# Nanobody mutations at the surface of a methyltransferase

The target is 3-demethylubiquinone-9 3-methyltransferase from Coriobacteriia.

Target sequence: MRDNEHSQYQTVLPGDTGAPEYGELQHLVDGLFEDDPKRLVSKIDVLVRADIEGICGDLREVVDLLPGGRYTRRRLCDQMNSIITAHGWGYSYGTVY

Starting nanobody, numbered sequentially along the chain: DVQLVESGGGLVQPGGSLRLSCAASGRTDSIFAMGWFRQAPGKEREFIGAIVFEDGIIYYALSEKGRFTISRDNSKNTLYLQMNSLRPEDTAVYYCAAITSSPGNGNKLIYYWGQGTLVTVSS

The predicted pose of the binder on its target:
Amino acid sequence: MRDNEHSQYQTVLPGDTGAPEYGELQHLVDGLFEDDPKRLVSKIDVLVRADIEGICGDLREVVDLLPGGRYTRRRLCDQMNSIITAHGWGYSYGTVY
Amino acid sequence: DVQLVESGGGLVQPGGSLRLSCAASGRTDSIFAMGWFRQAPGKEREFIGAIVFEDGIIYYALSEKGRFTISRDNSKNTLYLQMNSLRPEDTAVYYCAAITSSPGNGNKLIYYWGQGTLVTVSS
């Protein structure tokens, strides 16, 4: 019997298992457009919703870094994904659509 | 600063309706959004819905769709919550909130709260 135990306790799920906050930005985006998928939202809308949903830390910085202006869903996701990618956060927090 | 006064709470039977009002006064020109929250005994404060003044977009908590309607009086800084088909689980203190930005940091939101108005739905 081998004495080498598999102490691979750290080898847990690769890929889609990022930080505990993974998916929180997607939930935010979904909520902004659920009632009207074609609406335009302002940065203020995003800030207010992020506050109510308790978005903090790195994910709050994604919201804070959004330029002022109005967004379709696609443009908001594109801008958020640009910020996420620039920080190297895609693995930890995912991207949005 | 901003002062908020809620009114319109009271005792109502299940299936009934109630309209809450929230009058804002003071430095109301800095308000970005207003909203309604509630807190039932022993529970955390729960978001109901809000309106963002810049674009007039109203959004609601997912759980409250269809029964509650937010509106405002454009001329008087007054927010309303129309509640229909009330149930005993809607019993709570209802709070109005006004949302402004922190001086020097437009990303930091500051909340002003009213004193609350009690709604009791009793069978």
């Amino acid at each position: 019997m081998r004495d080498n135990e598999h102490s691979q306790y750290q080898t847990v799920l690769p890929g889609d298992t990022g930080a505990p906050e993974y998916g929180e930005l997607q939930h935010l985006v979904d909520g902004l457009f659920e009632d009207d998928p074609k609406r335009l939202v302002s940065k203020i809308d995003v800030l207010v919703r992020a506050d109510i949903e308790g978005i903090c830390g790195d994910l709050r910085e994604v919201v804070d870094l959004l330029p002022g202006g109005r967004y379709t869903r696609r443009r908001l996701c594109d801008q958020m994904n640009s910020i996420i990618t620039a920080h190297g956060w895609g693995y930890s927090y995912g991207t949005v659509y | 600063d901003v002062q908020l006064v809620e009114s319109g709470g009271g005792l109502v039977q299940p299936g009934g309706s109630l309209r809450l009002s929230c009058a804002a006064s003071g430095r109301t020109d800095s308000i970005f959004a207003m909203g309604w929250f509630r807190q039932a005994p022993g529970k955390e404060r729960e978001f109901i819905g809000a309106i963002v003044f810049e674009d007039g977009i109203i959004y609601y908590a997912l759980s409250e769709k269809g029964r509650f309607t937010i509106s405002r009086d454009n001329s008087k800084n007054t927010l309303y919550l129309q509640m229909n088909s009330l149930r005993p689980e809607d019993t709570a203190v209802y709070y109005c909130a006004a949302i402004t930005s922190s001086p020097g940091n437009g990303n930091k939101l500051i909340y002003y709260w009213g004193q609350g108005t009690l709604v009791t739905v009793s069978s």

Every structure and outcome here is computed rather than measured, so read each effect on binding as a prediction.

## CDR2 and the neighboring loops

Step 1. What do Y59F in CDR2 and S101L in CDR3 do to the starting nanobody?

Prediction: The pair ranks better and becomes the working design. Binder Y59 only grazes target D45 and R49, whereas F59, lacking the hydroxyl, rests against R49. Binder L62 also gains contact with target G31. Position 101 has no lasting partner before or after, so improved packing near 59 is a plausible cause, though neither mutation is tested alone.

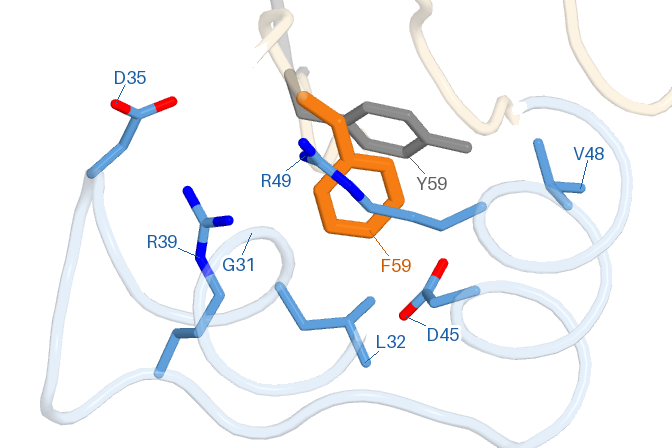
Y59F near target L32, R39, D45 and R49, with the old side chain gray, the new one orange and target residues blue. Only one of the repeated predictions is pictured each time, with dashes for its possible hydrogen bonds; only those that persist from model to model count as bonds in the text.

Step 2. How does the design respond to A33V in CDR1 with D55N in CDR2?

Prediction: Predicted binding is weaker, and neither mutation is kept. The larger V33 sits more firmly against target V48, and N55 removes a negative charge beside target D45. Both look helpful, and binder F59 and I99 also reach target I52. The cost may lie elsewhere: binder V52 and L62 leave target D45 and G31, and binder Y60 loses a backbone hydrogen bond with target R49.

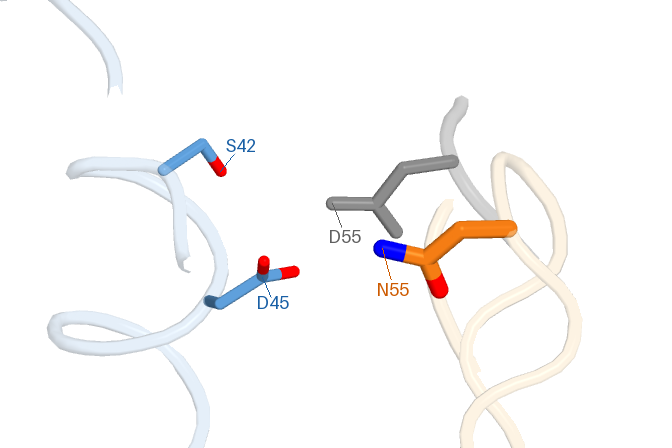
D55N beside target S42 and D45.

Step 3. What follows from G106P in CDR3?

Prediction: This mutation is predicted to stabilize the complex and joins the working design. Glycine and proline both just brush target L47, so direct contact does not explain it. Proline restricts the backbone and may hold the loop in a useful shape. Elsewhere, binder E54 gains a hydrogen bond to target S42, while contacts with target H27, R49 and I52 drop away.

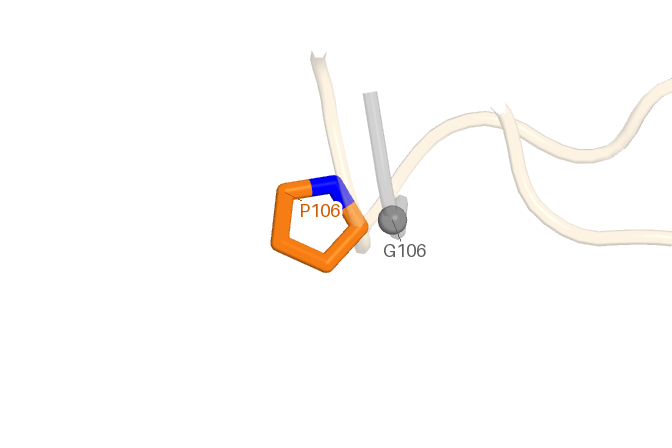
G106P, with no target residue near enough to be drawn.

Step 4. How do I58V in CDR2 and N107E in CDR3 fare together?

Prediction: They rank worse and are set aside. Binder N107 hydrogen-bonds to target K43 and lies against target D64. E107 forms a salt bridge with K43 and adds contact with target L47, but it also places a negative charge against acidic D64, which may offset the attraction. Position 58 stays in faint contact with the target, and binder E54 loses its links to target S42 and R70.

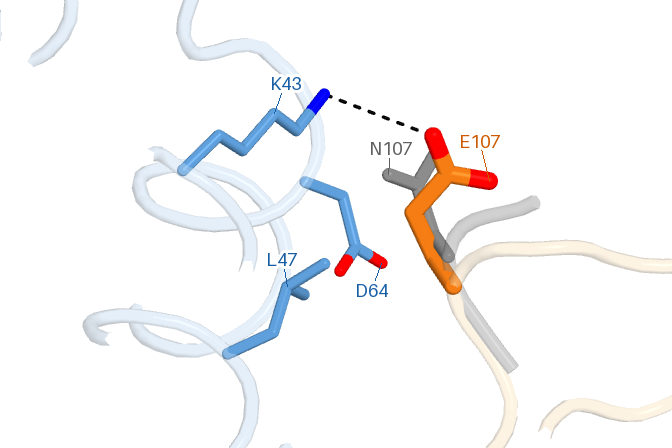
N107E among target K43, L47 and D64.

## CDR2 around target R39 and D45

Step 5. What happens when V52W and I57W put two tryptophans in CDR2?

Prediction: By the model, this variant is less likely to bind, so the working design stands. W52 keeps valine's contact with target V48 and adds a hydrogen bond to target D45. Where I57 leans on target R39, W57 also reaches target L32 and R49 and hydrogen-bonds to D35. However, the nanobody moves, and its E54 separates from target S42 and R70, suggesting that the rings fit only by displacing the loop.

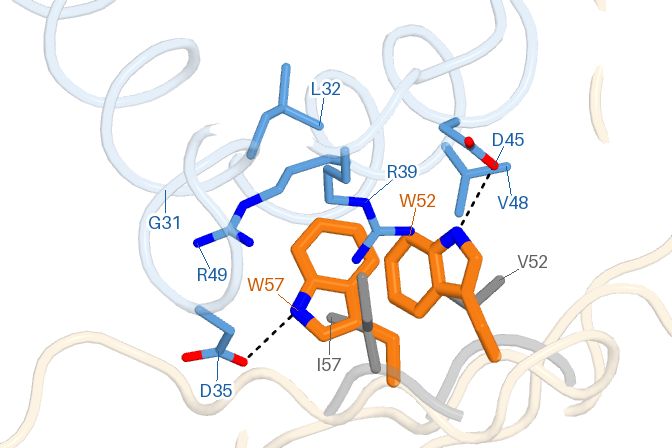
V52W and I57W near target D35, R39, D45 and V48, with the old binder laid onto the new pose.

Step 6. What is the effect of D55S and I57N, both in CDR2?

Prediction: Together they are predicted to boost binding, and both carry forward. Binder D55 forms a salt bridge with target R70 but sits near the negative charge of target D45. Neutral S55 hydrogen-bonds to D45 instead. N57 trades isoleucine's packing against target R39 for hydrogen bonds to D45 and the backbone of target L40, and binder I58 gains a backbone hydrogen bond with R39. Compact donors appear to suit this acidic patch, even though the salt bridges to R70 disappear.

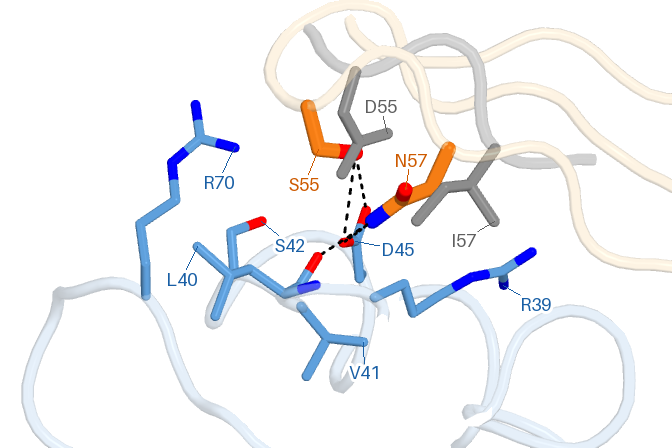
D55S and I57N with target R39, L40, D45 and R70.

Step 7. What does N57F do on its own?

Prediction: Predicted binding is far weaker, so N57 stays. The phenyl ring lies against target L32, R39 and D45, but cannot reproduce the amide's hydrogen bonds to target L40 and D45. The binder repositions, also losing the bonds from its E54 to target S42 and from its I58 to target R39. Nonpolar surface seems a poor substitute for this polar network.

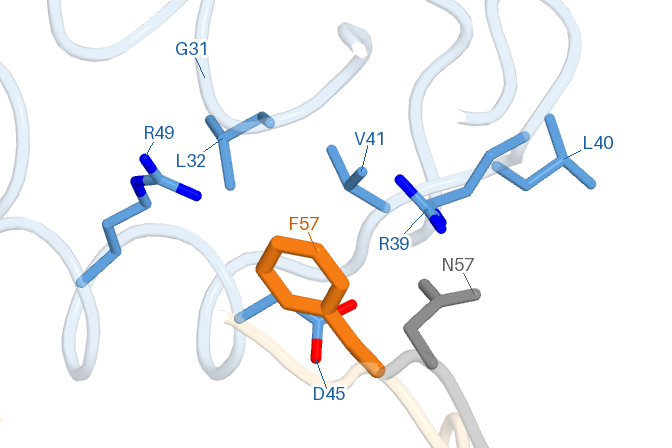
N57F near target L32, R39, L40 and D45.

Step 8. How does N57W compare with the working design?

Prediction: It ranks worse and is dropped. Tryptophan spreads across target L32, R39, D45 and R49, yet its ring NH replaces neither of asparagine's hydrogen bonds. Binder V52 also comes away from target I44 and D45. As with phenylalanine, the likely lesson is that well-placed polar groups matter more here than contact area.

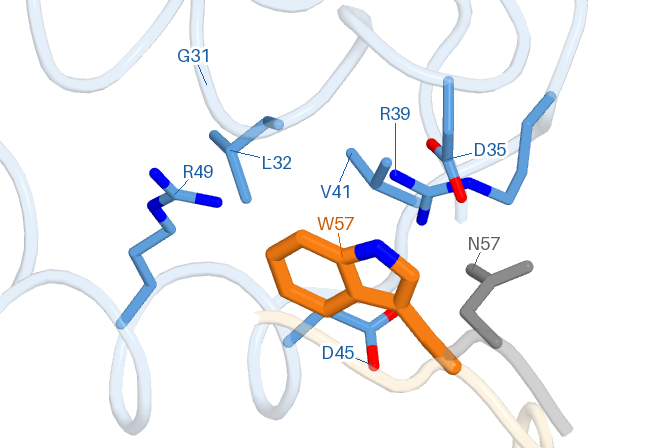
N57W alongside target L32, R39, D45 and R49.

Step 9. What comes of pairing N57V with F59E in CDR2?

Prediction: The model makes this variant far less likely to bind, and it is discarded. The nanobody adopts another orientation. V57 lacks the hydrogen bonds to target L40 and D45 and merely skims target R60. E59 abandons the phenyl ring's site on target L32, R39 and D45 for target L47 and a salt bridge with K43. Removing the amide and ring together probably leaves too little to hold CDR2 in place.

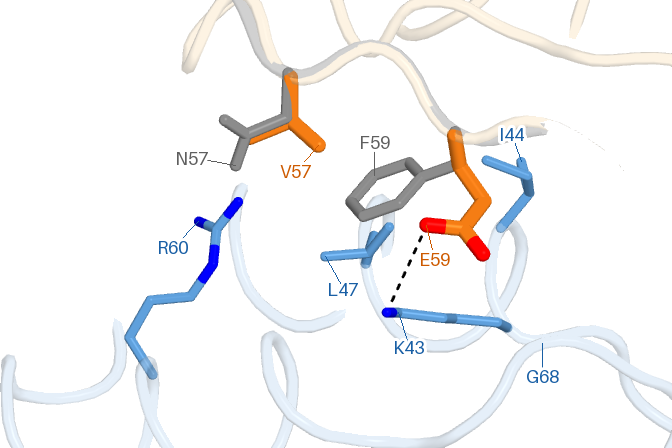
N57V and F59E near target K43, L47 and R60, with the old binder laid onto the new pose.

## Contacts along target K43 to I52

Step 10. Where does V52W in CDR2 with P106A in CDR3 leave the design?

Prediction: The pair is predicted to destabilize the complex greatly, so V52 and P106 remain. Valine nestles among target I44, D45 and V48. Tryptophan loses I44 and hydrogen-bonds to D45, while binder S55 and N57 lose their own bonds to that carboxylate, as though crowded out. A106 grazes target L47 just as proline does, but a looser backbone may add to the cost.

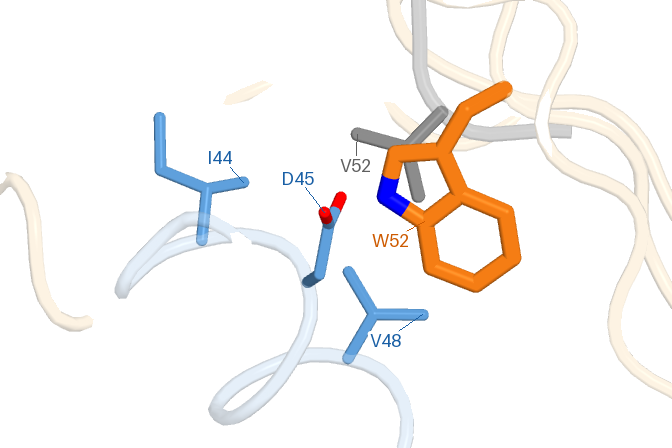
V52W against target I44, D45 and V48.

Step 11. What results from A33K in CDR1 and Y111V in CDR3?

Prediction: The variant ranks far worse and is not kept. It cannot be placed reliably on the target, so its contacts are unknown. In the working design, A33 lies at the edge of target V48, and Y111 both rests on and hydrogen-bonds to target D51. A long, charged lysine may fit badly beside nonpolar V48, and valine cannot supply tyrosine's hydrogen bond, but both explanations are conjecture.

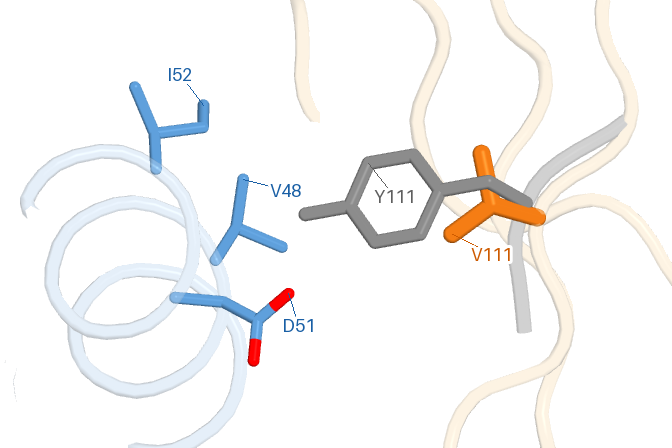
Y111V near target V48, D51 and I52, with the variant laid onto the earlier design's pose.

Step 12. How do F59L in CDR2 and Y111D in CDR3 affect the complex?

Prediction: They are predicted to diminish binding, leaving the working design unchanged. L59 retains target L32 but exchanges target R39 and D45 for R49. D111 loses tyrosine's hold on target D51 and finds no stable partner, as might be expected of a short acid near another acid. The hydrogen bond from binder N107 to target K43 also goes.

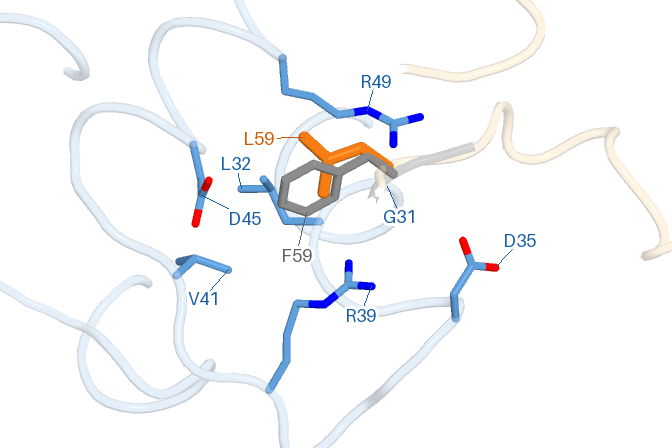
F59L with target L32, R39, D45 and R49.

Step 13. What about F59V in CDR2 combined with N107E in CDR3?

Prediction: Predicted binding is much weaker, and both are rejected. V59 meets target R49 in place of the ring's broader seat on target L32, R39 and D45, and binder Y60 loses a backbone hydrogen bond with target D35. E107 again pairs with target K43 while lying against target D64. Either the smaller side chain or the neighboring acids could contribute.

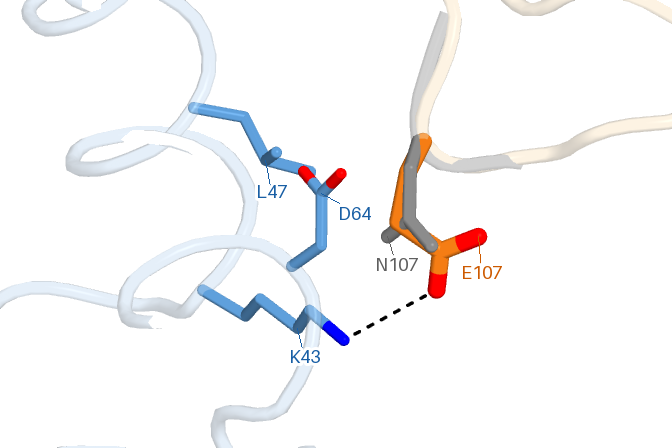
N107E beside target K43, L47 and D64.

Step 14. What do V52A and F59P do within CDR2?

Prediction: They rank far worse and go no further. A52 keeps only a trace of contact with target D45, where valine also covers target I44 and V48. P59 gives up the ring's contacts and scarcely reaches target R49. Binder N57 and I58 lose their hydrogen bonds as well, suggesting that the polar network depends on surrounding packing, on a backbone shape that proline disturbs, or on both.

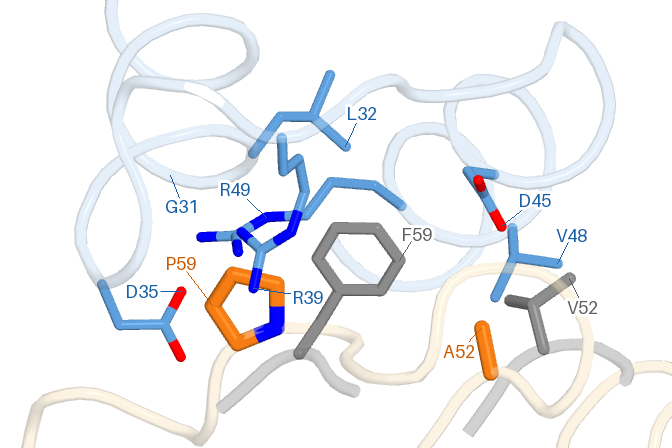
V52A and F59P near target L32, R39, D45, V48 and R49.

## The edge at target S42

Step 15. How does E54Y in CDR2 change the outcome?

Prediction: The variant is less likely to bind, by the model, so E54 is retained. Glutamate hydrogen-bonds to target S42 and leans on target I44. Tyrosine instead lies against S42 and target R70 without that bond, and binder Y60 loses its backbone link to target D35. The bulky ring may be awkward at this edge.

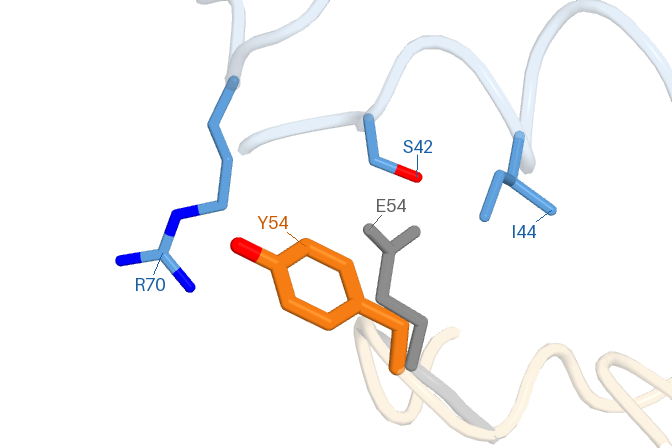
E54Y beside target S42, I44 and R70.

Step 16. What does E54I do at the same position?

Prediction: It ranks about the same, and the working design keeps E54. Isoleucine only brushes target S42 and I44. The link from binder Y60 to target D35 is lost again, while binder N57 gains contact with target R39. The S42 hydrogen bond therefore looks dispensable, and its loss alone is unlikely to explain the tyrosine result.

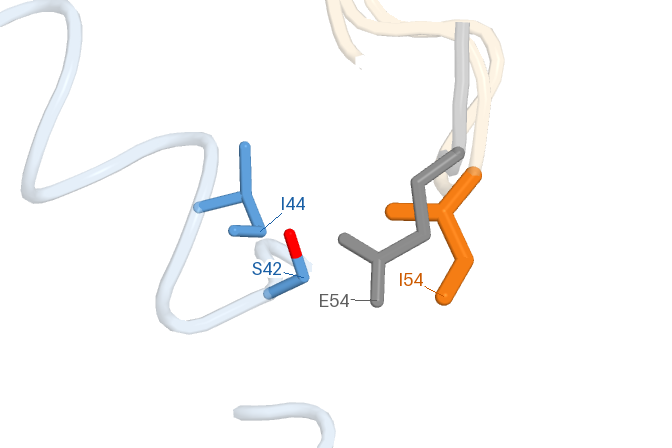
E54I next to target S42 and I44.

## The surface around target D45 and D51

Step 17. What happens with F32V in CDR1 and F59Y in CDR2?

Prediction: Predicted binding is stronger, and both enter the working design. The smaller V32 preserves contact with target I44, which binder L101 now reaches too. Y59 leaves target R39, stays against target L32 and D45, and donates a hydrogen bond to D45. Contacts with target E34 and D35 and the hydrogen bond to S42 lapse. The starting tyrosine has little contact, so the remodeled CDR2 may now position its hydroxyl better, although F32V could equally account for the gain.

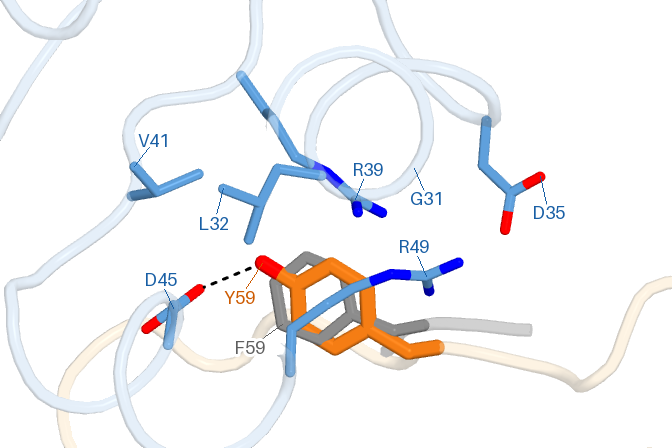
F59Y among target L32, R39, D45 and R49.

Step 18. How does the design take I58T in CDR2 with Y111W in CDR3?

Prediction: Predicted binding is essentially unchanged, and neither is adopted. T58 keeps the hydrogen bond with target R39, consistent with a bond made through the backbone. W111 donates a hydrogen bond to target D51 as tyrosine does, and adds packing against D51 and target I52. Binder L62 regains target E34 while binder L101 leaves target I44, so gains and losses may cancel.

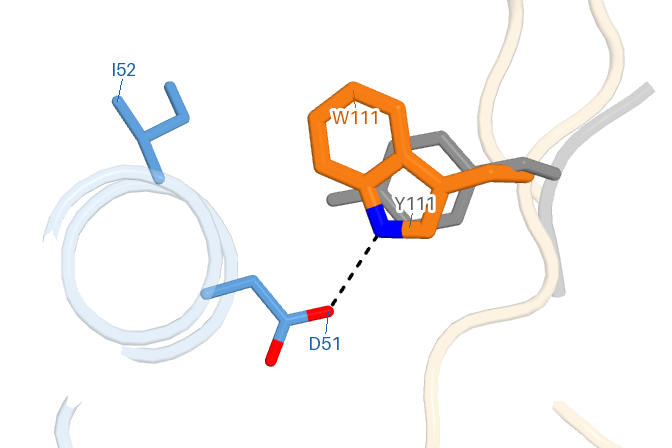
Y111W with target D51 and I52.

Step 19. What is the effect of N57S and Y59R in CDR2?

Prediction: They are predicted to diminish binding sharply, and the working design stands. Serine is polar but apparently too short to bridge target L40 and D45 as asparagine does. R59 loses tyrosine's contacts with target L32 and D45 and settles against target R49, where the positive charges probably repel. Binder I58 also loses its backbone bond with target R39.

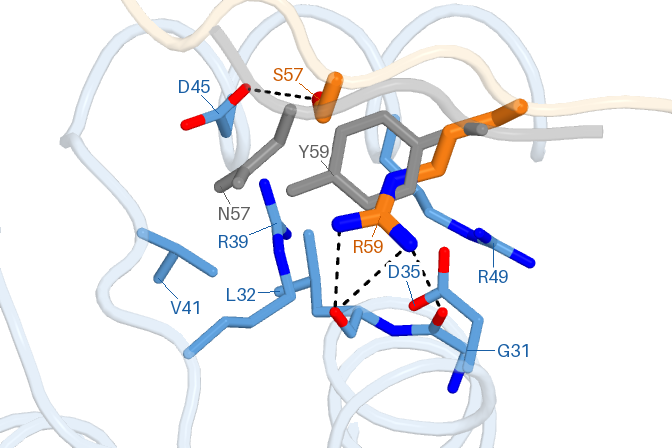
N57S and Y59R near target L32, R39, D45 and R49.

## What the target wants from a binder

The best design overall comes from step 17. It carries F32V, D55S, I57N, S101L and G106P, with position 59 back at tyrosine. It ranks far better than the start, and its interface is predicted with confidence.

Its sequence: DVQLVESGGGLVQPGGSLRLSCAASGRTDSIVAMGWFRQAPGKEREFIGAIVFESGNIYYALSEKGRFTISRDNSKNTLYLQMNSLRPEDTAVYYCAAITLSPGNPNKLIYYWGQGTLVTVSS

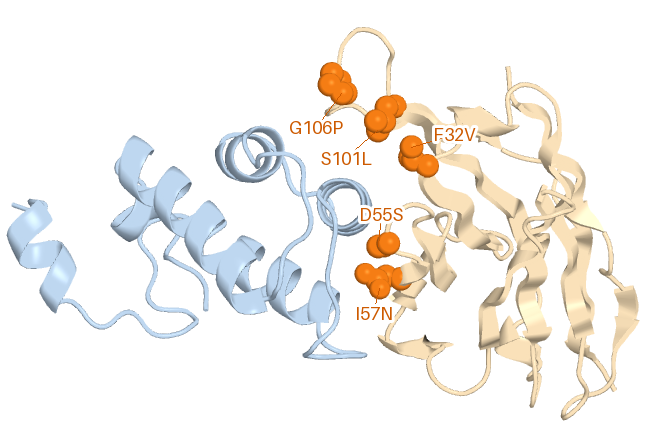
The whole final complex, with the target pale blue, the binder pale orange and side chains that differ from the start as orange spheres.

The predictions favor neutral hydrogen-bond donors around target D45, supplied by binder S55, N57 and Y59. Asparagine at 57 has the clearest support: it also bonds to the backbone of target L40, and both single replacements rank worse. Binder I58 extends the network through a backbone bond with target R39. At 59, the preferred designs carry phenylalanine or tyrosine.

Along target I44, L47, V48 and I52, the predictions favor nonpolar cover from binder V32, F47, V52, I99, L101 and L109, with valine an apparently good size at 52. In CDR3 they favor proline at 106, neutral asparagine at 107 by target K43 and D64, and an aromatic donor at 111 facing target D51.

They disfavor large rings at binder position 57 and tyrosine at 54. On the less certain evidence of paired mutations, they also disfavor acids at 55, 107 and 111, lysine at 33, tryptophan or alanine at 52, and charged or nonaromatic side chains at 59. Added packing or a new salt bridge is not expected to make up for breaking the hydrogen bonds around target D45.